# Editing a minibinder against a bacterial acyltransferase

The target is a bacterial acyltransferase. Its binding site is mostly helical, a stretch of hydrophobic side chains interspersed with polar and charged ones.

Target sequence: MRTSGFLRASILWLDGLQLYILTVTGYVPIHVFRKFVYRSFGVKIGTSSSVHWRTRFYSPQKLIIGRNTIIGNDAMLDARNGIIIGNNVSLSMGVWIWTMQHDPQDPDYGITGGCVRIEDYAWISCRVTILPNVRIGRGAVVAAGAVVTKDVPQFAIVAGVPAVVIGERERNLKYQLDFHKPFQ

Starting binder, 63 residues: SPPSPAERLFYDIRFGFLFSMILKDFLKALLAAEESGSPKEKEEAFRDFGERVKRLIEAYRAQ

Predicted structure:
């Protein structure tokens, strides 16, 4: 057995086990316990933020969640190239964030990717998919079901597949989000 | 004062998760050193692993 082959297999198994533990943790109804486990795997979670149940992770150590931010249930947070989520951000249920993908123009099936940044007060509606290397600007709104392939300007409202600007949001945002629902 | 049985269980769980992260980082560093053929990188990987495990054990014992 070659040393590099053994190392690769060991990394694969450990990575899979960690992913399984994180996934199972998402089914535990106690939010404080879920955050405890996520933080133990390196997720940075600011004060008064919540990560609702059945959320899944890749590379949790590269995920930063600011203060007063809500991650809705059934999210998929692929932080392999980093995810930075600001303060007072709302992700509704079923939001998928990807930071790595294959490049269909690469004749060798190569990988491309980039960090996703979601700035303060952004509102990401249900079942939105955010592709790699995208910045969602401060206060932007992403309509339900949208697929975001490019940066979203601050305070823009975007919709569709691919998402395009359809309007503008009120700029004077003063709210603070927090989590109050049990079993979420 | 000594932790309760429930608190001890939580500390043990946290230790296991943190150790698994340290172990994964070590295996990746060792793979990279193997692929580059660098004895210096291999030595650094073992040193970093030893230091991180030592700090983890110290933190665990302080609870």
């Amino acid at each position: 057995m070659r040393t590099s082959g053994f190392l690769r297999a060991s990394i694969l198994w450990l990575d899979g086990l960690q992913l399984y533990i994180l996934t199972v943790t998402g089914y535990v109804p106690i939010h404080v316990f879920r955050k405890f486990v996520y933080r133990s795997f390196g997720v940075k979670i600011g004060t008064s933020s919540s990560v609702h149940w059945r959320t899944r992770f890749y590379s949790p150590q590269k995920l930063i969640i600011g203060r007063n931010t809500i991650i809705g249930n059934d999210a998929m947070l692929d932080a392999r190239n980093g995810i930075i989520i600001g303060n007072n951000v709302s992700l509704s249920m079923g939001v998928w964030i990807w930071t790595m993908q294959h490049d269909p123009q690469d004749p060798d099936y190569g990988i491309t990717g980039g960090c996703v940044r979601i700035e303060d007060y952004a509102w990401i509606s249900c079942r939105v998919t955010i592709l790699p290397n995208v910045r969602i600007g401060r206060g932007a709104v992403v309509a339900a079901g949208a697929v975001v392939t490019k940066d979203v300007p601050q305070f823009a409202i975007v919709a569709g597949v691919p998402a395009v600007v359809i309007g503008e949001r009120e700029r004077n945002l003063k709210y603070q989000l927090d989590f109050h629902k049990p079993f979420q | 004062s000594p932790p309760s049985p429930a608190e001890r269980l939580f500390y043990d769980i946290r230790f296991g998760f943190l150790f698994s992260m340290i172990l994964k980082d070590f295996l990746k560093a060792l793979l990279a050193a193997e692929e580059s053929g660098s004895p210096k990188e291999k030595e650094e990987a073992f040193r970093d692993f030893g230091e991180r495990v030592k700090r983890l054990i110290e933190a665990y014992r302080a609870q």

The binder lays its first helix along this site. Every complex described here is a computed model, and every binding outcome is a prediction rather than a measurement. Each step edits the parent sequence, meaning the best design so far.

## Step 1: R14H and M21S

With R14H and M21S, predicted binding moves downward, so both are dropped. Binder His14 keeps arginine's contact with target Phe36 and adds a hydrogen bond to target Ser40. However, binder Met21 rests against target Phe41 and Gln61, whereas serine only grazes target Gln18 and Phe41. The lost packing may outweigh the new bond.

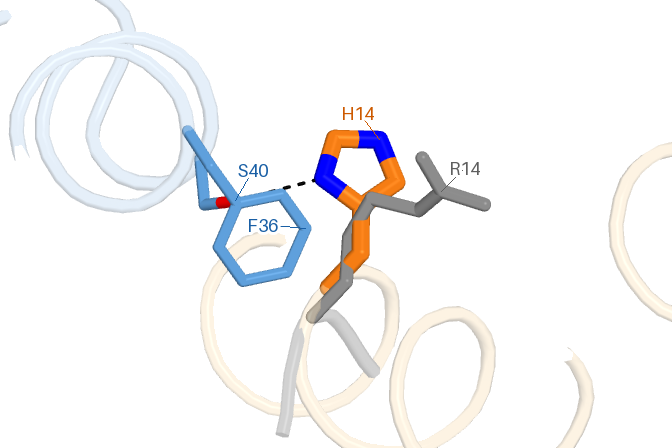
R14H beside target Phe36 and Ser40, with the old side chain gray, the new one orange and target residues blue. Only one of the repeated predictions is pictured each time, with dashes for its possible hydrogen bonds; the text follows the consensus of the predictions, so the two can differ.

## Step 2: L27F, L30A and L31W

For L27F, L30A and L31W, the model gives severely impaired binding. In the parent sequence, which stays, these leucines together cover target Ser4, Leu7, Arg8 and Ile11. The variant cannot be placed reliably, so a poor fit for the bulky rings is only a guess.

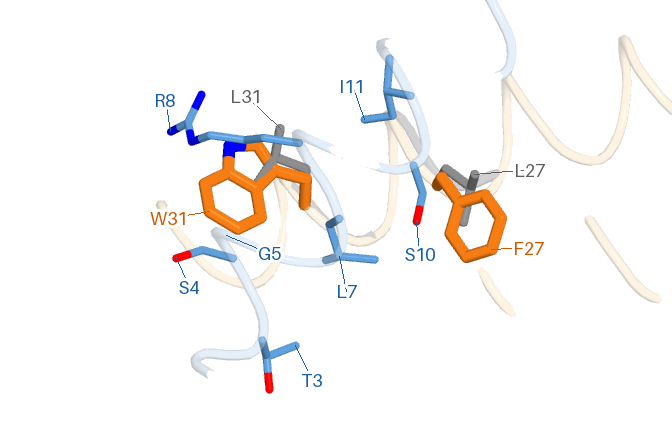
L31W and L27F laid onto the parent's pose, near target Leu7, Arg8 and Ile11.

## Step 3: F10W, L27M and K28R

The F10W, L27M and K28R variant is expected to bind less avidly than the parent sequence and is set aside. Binder Phe10 normally meets target Phe36, while binder Leu27 and Lys28 meet target Ile11. The new arrangement is uncertain, and no single edit can be blamed.

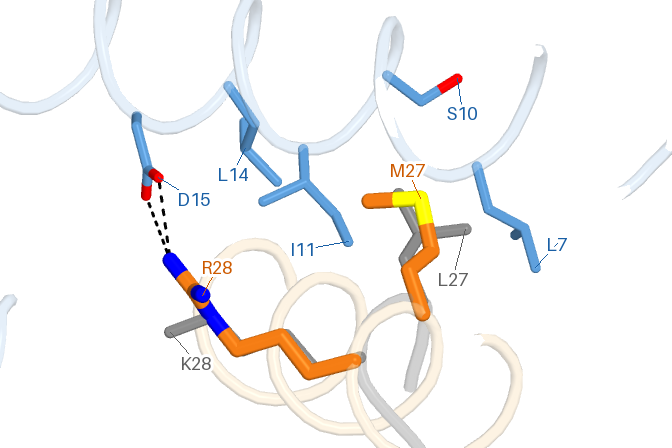
L27M and K28R near target Ile11, Leu14 and Asp15.

## Step 4: E35P

With E35P, the modeled interaction loses a great deal of strength, so binder Glu35 stays. Glutamate forms a salt bridge with target Arg8, and the proline variant has no dependable placement. Proline removes the charge and tends to disrupt helices, and either effect could be responsible.

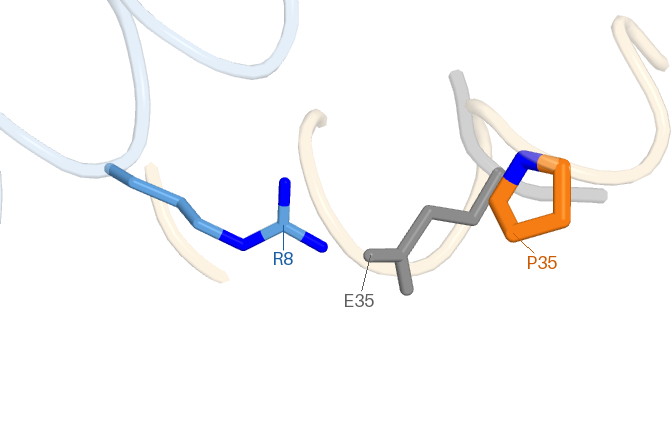
E35P beside target Arg8.

## Step 5: M21L and K24Y

With M21L and K24Y, the binder is predicted to grip far worse, and neither edit is kept. Binder Lys24 lies against target Leu14, forms a salt bridge with target Asp15 and hydrogen-bonds to target Gln18. Tyrosine cannot supply that charge. The variant's position is unresolved, however, and changing the methionine beside target Phe41 may also matter.

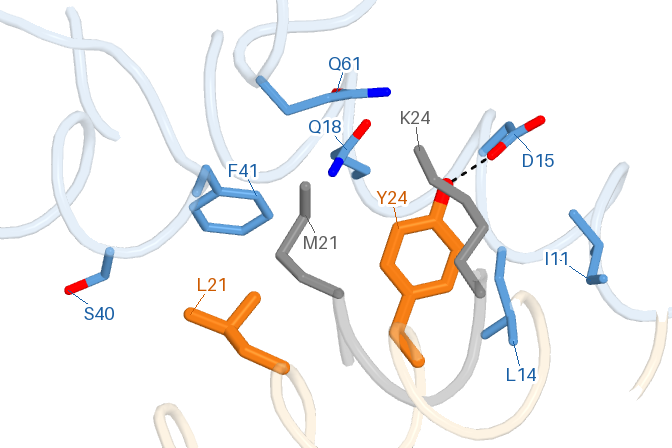
K24Y and M21L near target Asp15, Gln18 and Phe41.

## Step 6: L18Q and S36A

Introduced together, L18Q and S36A improve predicted binding, and both enter the parent sequence. Binder Leu18 sits against target Ser40, which the new glutamine only brushes. Binder position 36 has no lasting target contact before or after. The contacts do not explain the gain, though alanine generally favors a helix more than serine does.

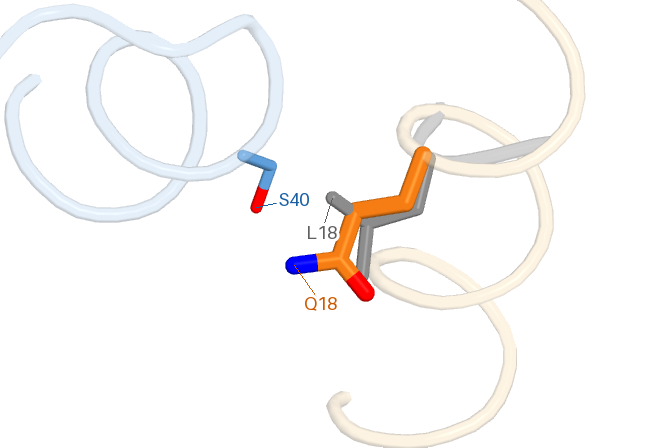
L18Q beside target Ser40.

## Step 7: I13L, G16L and E43K

After I13L, G16L and E43K, modeled binding moves upward, and all three carry forward. Binder Leu13 touches target Phe36 just as isoleucine does. Binder positions 16 and 43, the latter on the second helix, make no consistent target contact in either version. Replacing a flexible glycine may steady the binding helix, but that edit is not tested alone.

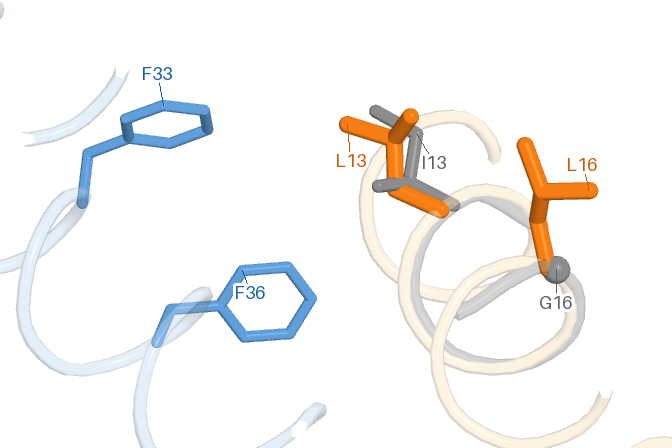
I13L and G16L with target Phe33 and Phe36.

## Step 8: F10L and R14A

For F10L and R14A, the model gives essentially unaltered binding, and the parent sequence stays. Binder Leu10 retains phenylalanine's contacts with target Phe33 and Phe36, and binder Ala14, like arginine, reaches target Phe36. This aromatic patch seems tolerant of smaller nonpolar partners.

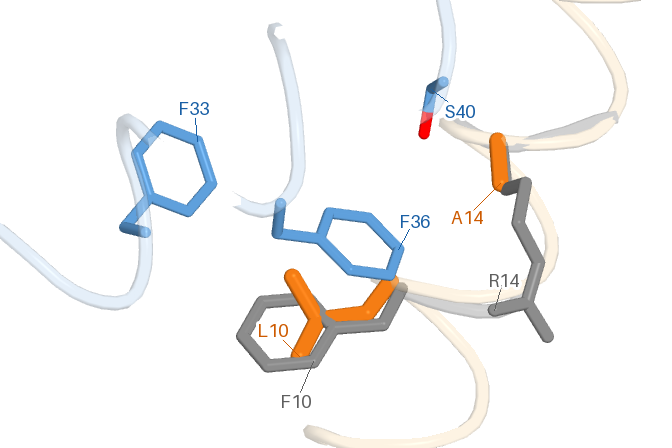
F10L and R14A near target Phe33, Phe36 and Ser40.

## Step 9: L13V, F17Y and L27E

The L13V, F17Y and L27E variant is expected to bind much less avidly and is discarded. In the parent sequence, Leu13 meets target Phe36, Phe17 nestles among target Ile21, Val37, Ser40 and Phe41, and Leu27 meets target Ser10 and Ile11. Adding a hydroxyl and a charge to these largely oily surroundings is plausibly costly, but no trustworthy complex emerges to confirm it.

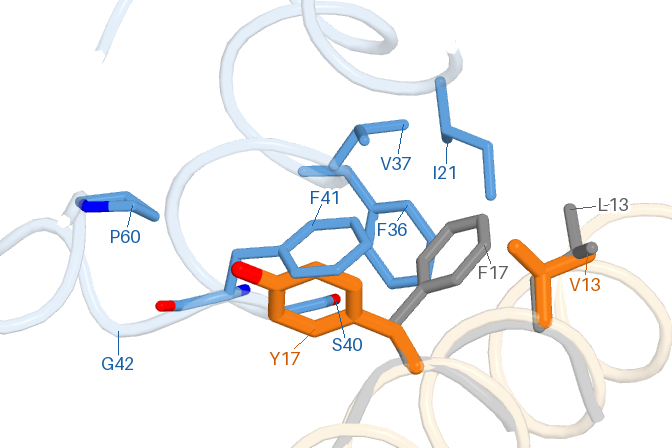
F17Y and L13V laid onto the parent's pose, near target Phe36, Val37 and Phe41.

## Step 10: K24R

With K24R, the computed interaction loses strength, so binder Lys24 stays. Arginine preserves the salt bridge with target Asp15 but gives up the packing against target Leu14 and Gln18, along with the hydrogen bond to the latter. Positive charge alone appears insufficient here.

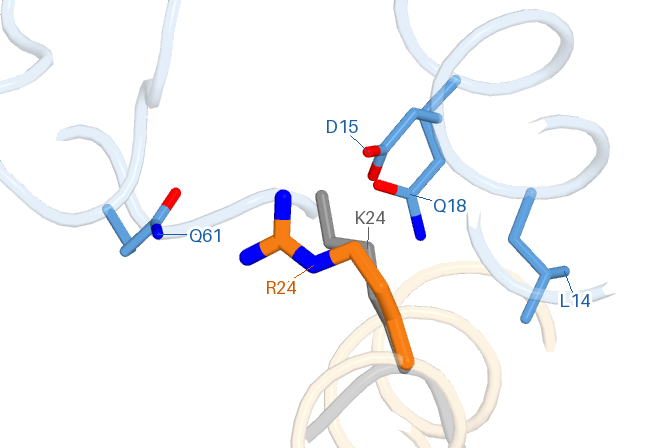
K24R near target Leu14, Asp15 and Gln18.

## Step 11: F17H

With F17H, the binder's predicted grip is far worse, and the edit is dropped. The model cannot settle where this variant sits. Histidine is more polar than phenylalanine and probably a poor partner for target Ile21, Val37 and Phe41.

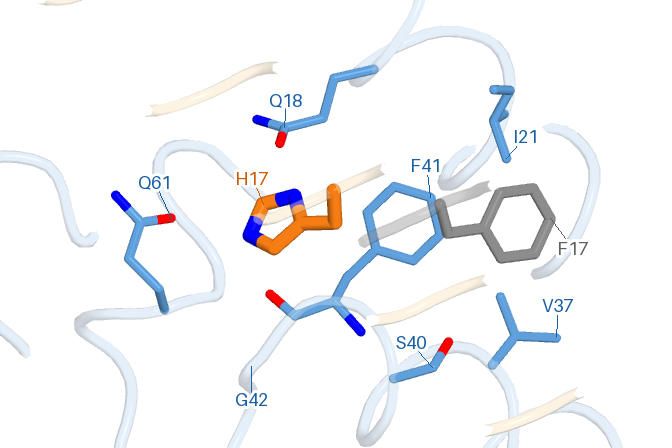
F17H near target Ile21, Val37 and Phe41.

## Step 12: F17Y

Introduced alone, F17Y greatly impairs predicted binding and is also dropped. Its placement is again uncertain. Tyrosine adds only a hydroxyl, suggesting that the hydrophobic patch around binder Phe17 accommodates the extra polarity or length poorly. This edit could be enough to account for the loss in step 9.

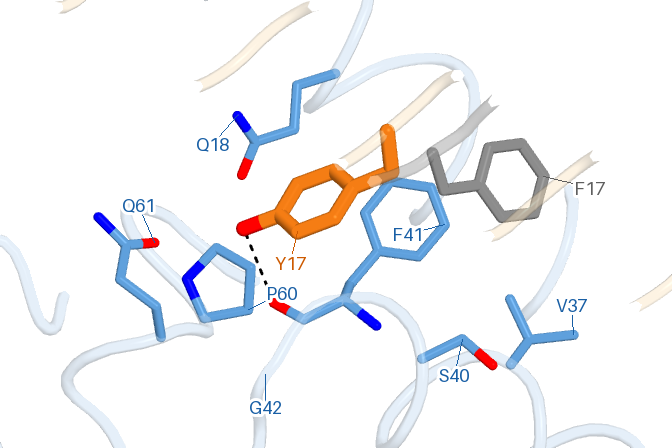
F17Y near target Val37, Ser40 and Phe41.

## Step 13: L27V

After L27V, modeled binding moves sharply downward, so binder Leu27 stays. Leucine contacts target Ser10 and Ile11, while valine contacts target Leu7 and Ile11. That small shift hardly explains so large a loss. Valine's shorter reach and lower helix preference may contribute.

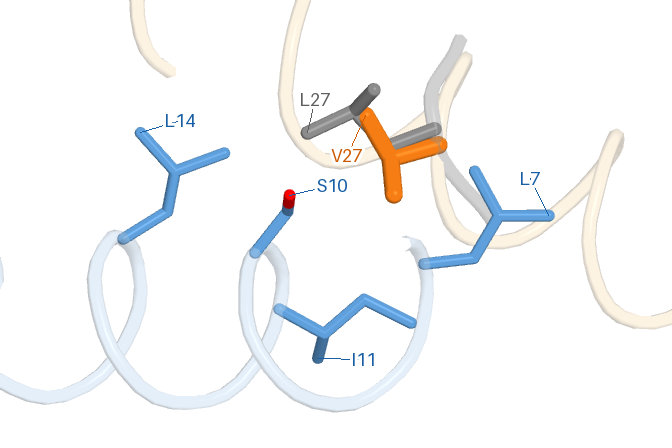
L27V near target Leu7, Ser10 and Ile11.

## Step 14: A6I and F17H

For A6I and F17H, the model gives strongly impaired binding, and neither is kept. Binder Ile6 skims target Phe36, where alanine has no stable contact. Binder His17 still touches target Ser40 and Phe41, and it hydrogen-bonds to target Gln18 and the Phe41 backbone, but it loses target Ile21 and Val37.

Elsewhere, binder Lys24 gains target Ile11, while binder Arg14, Gln18 and Met21 lose target Phe36, Ser40 and Phe41, respectively. The new hydrogen bonds apparently fail to repay the lost packing.

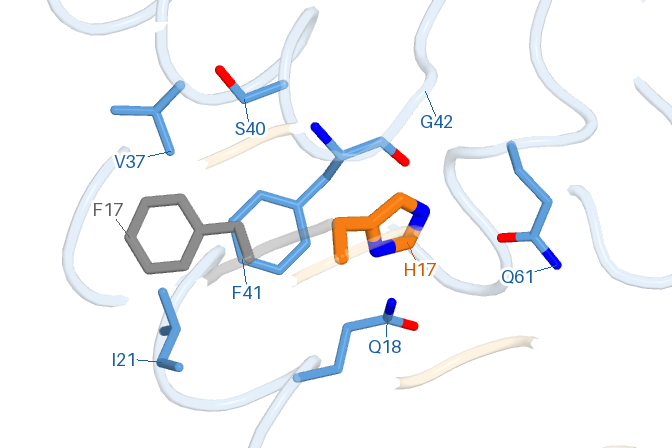
F17H near target Gln18, Ser40 and Phe41.

## Step 15: F17I

The F17I variant is expected to bind more avidly and becomes the parent sequence. Binder Ile17 keeps target Ser40 and Phe41 but no longer reaches target Ile21 or Val37, so those two contacts appear dispensable. Binder Arg14 takes over from binder Gln18 against target Ser40, and binder Lys24 adds packing against target Asp15. Unlike histidine and tyrosine, isoleucine has a wholly nonpolar side chain, and its compact shape may let the helix seat better.

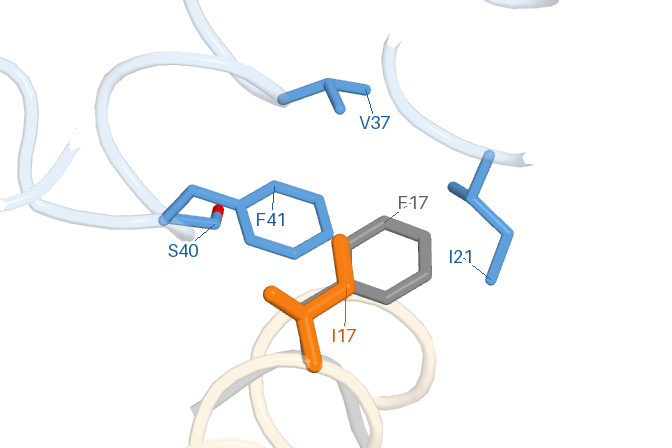
F17I with target Ile21, Val37, Ser40 and Phe41.

## Step 16: K24Y and L31S

With K24Y and L31S, the predicted interaction loses much of its strength, and the parent sequence stands. The edits remove the lysine that pairs with target Asp15 and the leucine that covers target Ser4, Leu7, Arg8 and Ile11. Either loss could matter, and the variant's own contacts cannot be assigned reliably.

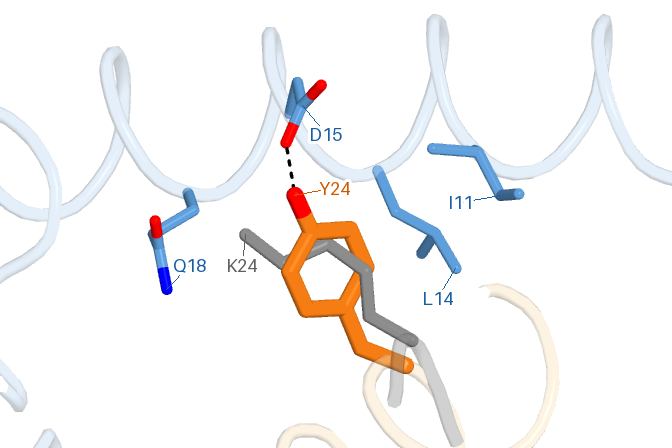
K24Y near target Leu14, Asp15 and Gln18.

## The resulting design

The best design comes from step 15 and carries I13L, G16L, F17I, L18Q, S36A and E43K. It is predicted to bind far better than the start, with a confidently modeled interface.

Final sequence: SPPSPAERLFYDLRFLIQFSMILKDFLKALLAAEEAGSPKEKKEAFRDFGERVKRLIEAYRAQ

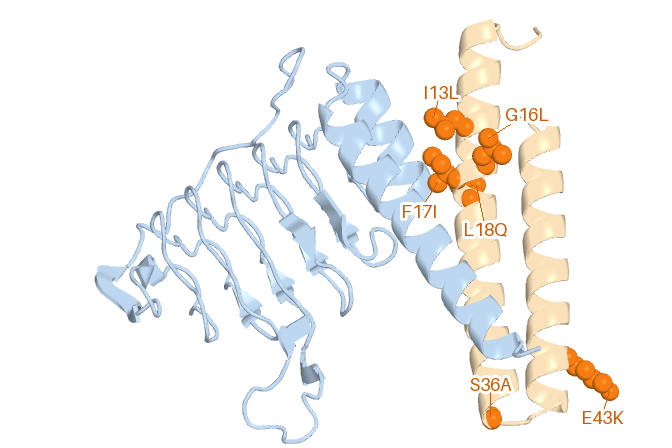
The whole final complex, with the target pale blue, the binder pale orange and side chains that differ from the start as orange spheres.

## What this target wants from a binder

The predictions favor a helix with a nonpolar face and well-placed charges. The clearest preferences on the binder are isoleucine at 17 against target Ser40 and Phe41, lysine at 24 engaging target Leu14, Asp15 and Gln18, and leucine at 27 against target Ser10 and Ile11.

They also favor keeping binder Met21, Leu30 and Leu31 for packing, though these change only alongside other edits, and binder Glu35 opposite target Arg8, though only proline is tried there. Binder Ser20 hydrogen-bonds to target Gln18 but goes untested. Binder positions 10 and 14 accept smaller nonpolar side chains.

The models argue against polar rings at binder position 17, arginine or tyrosine at 24, valine at 27 and proline at 35. In these predictions, variants that gain hydrogen bonds while giving up hydrophobic packing come out behind.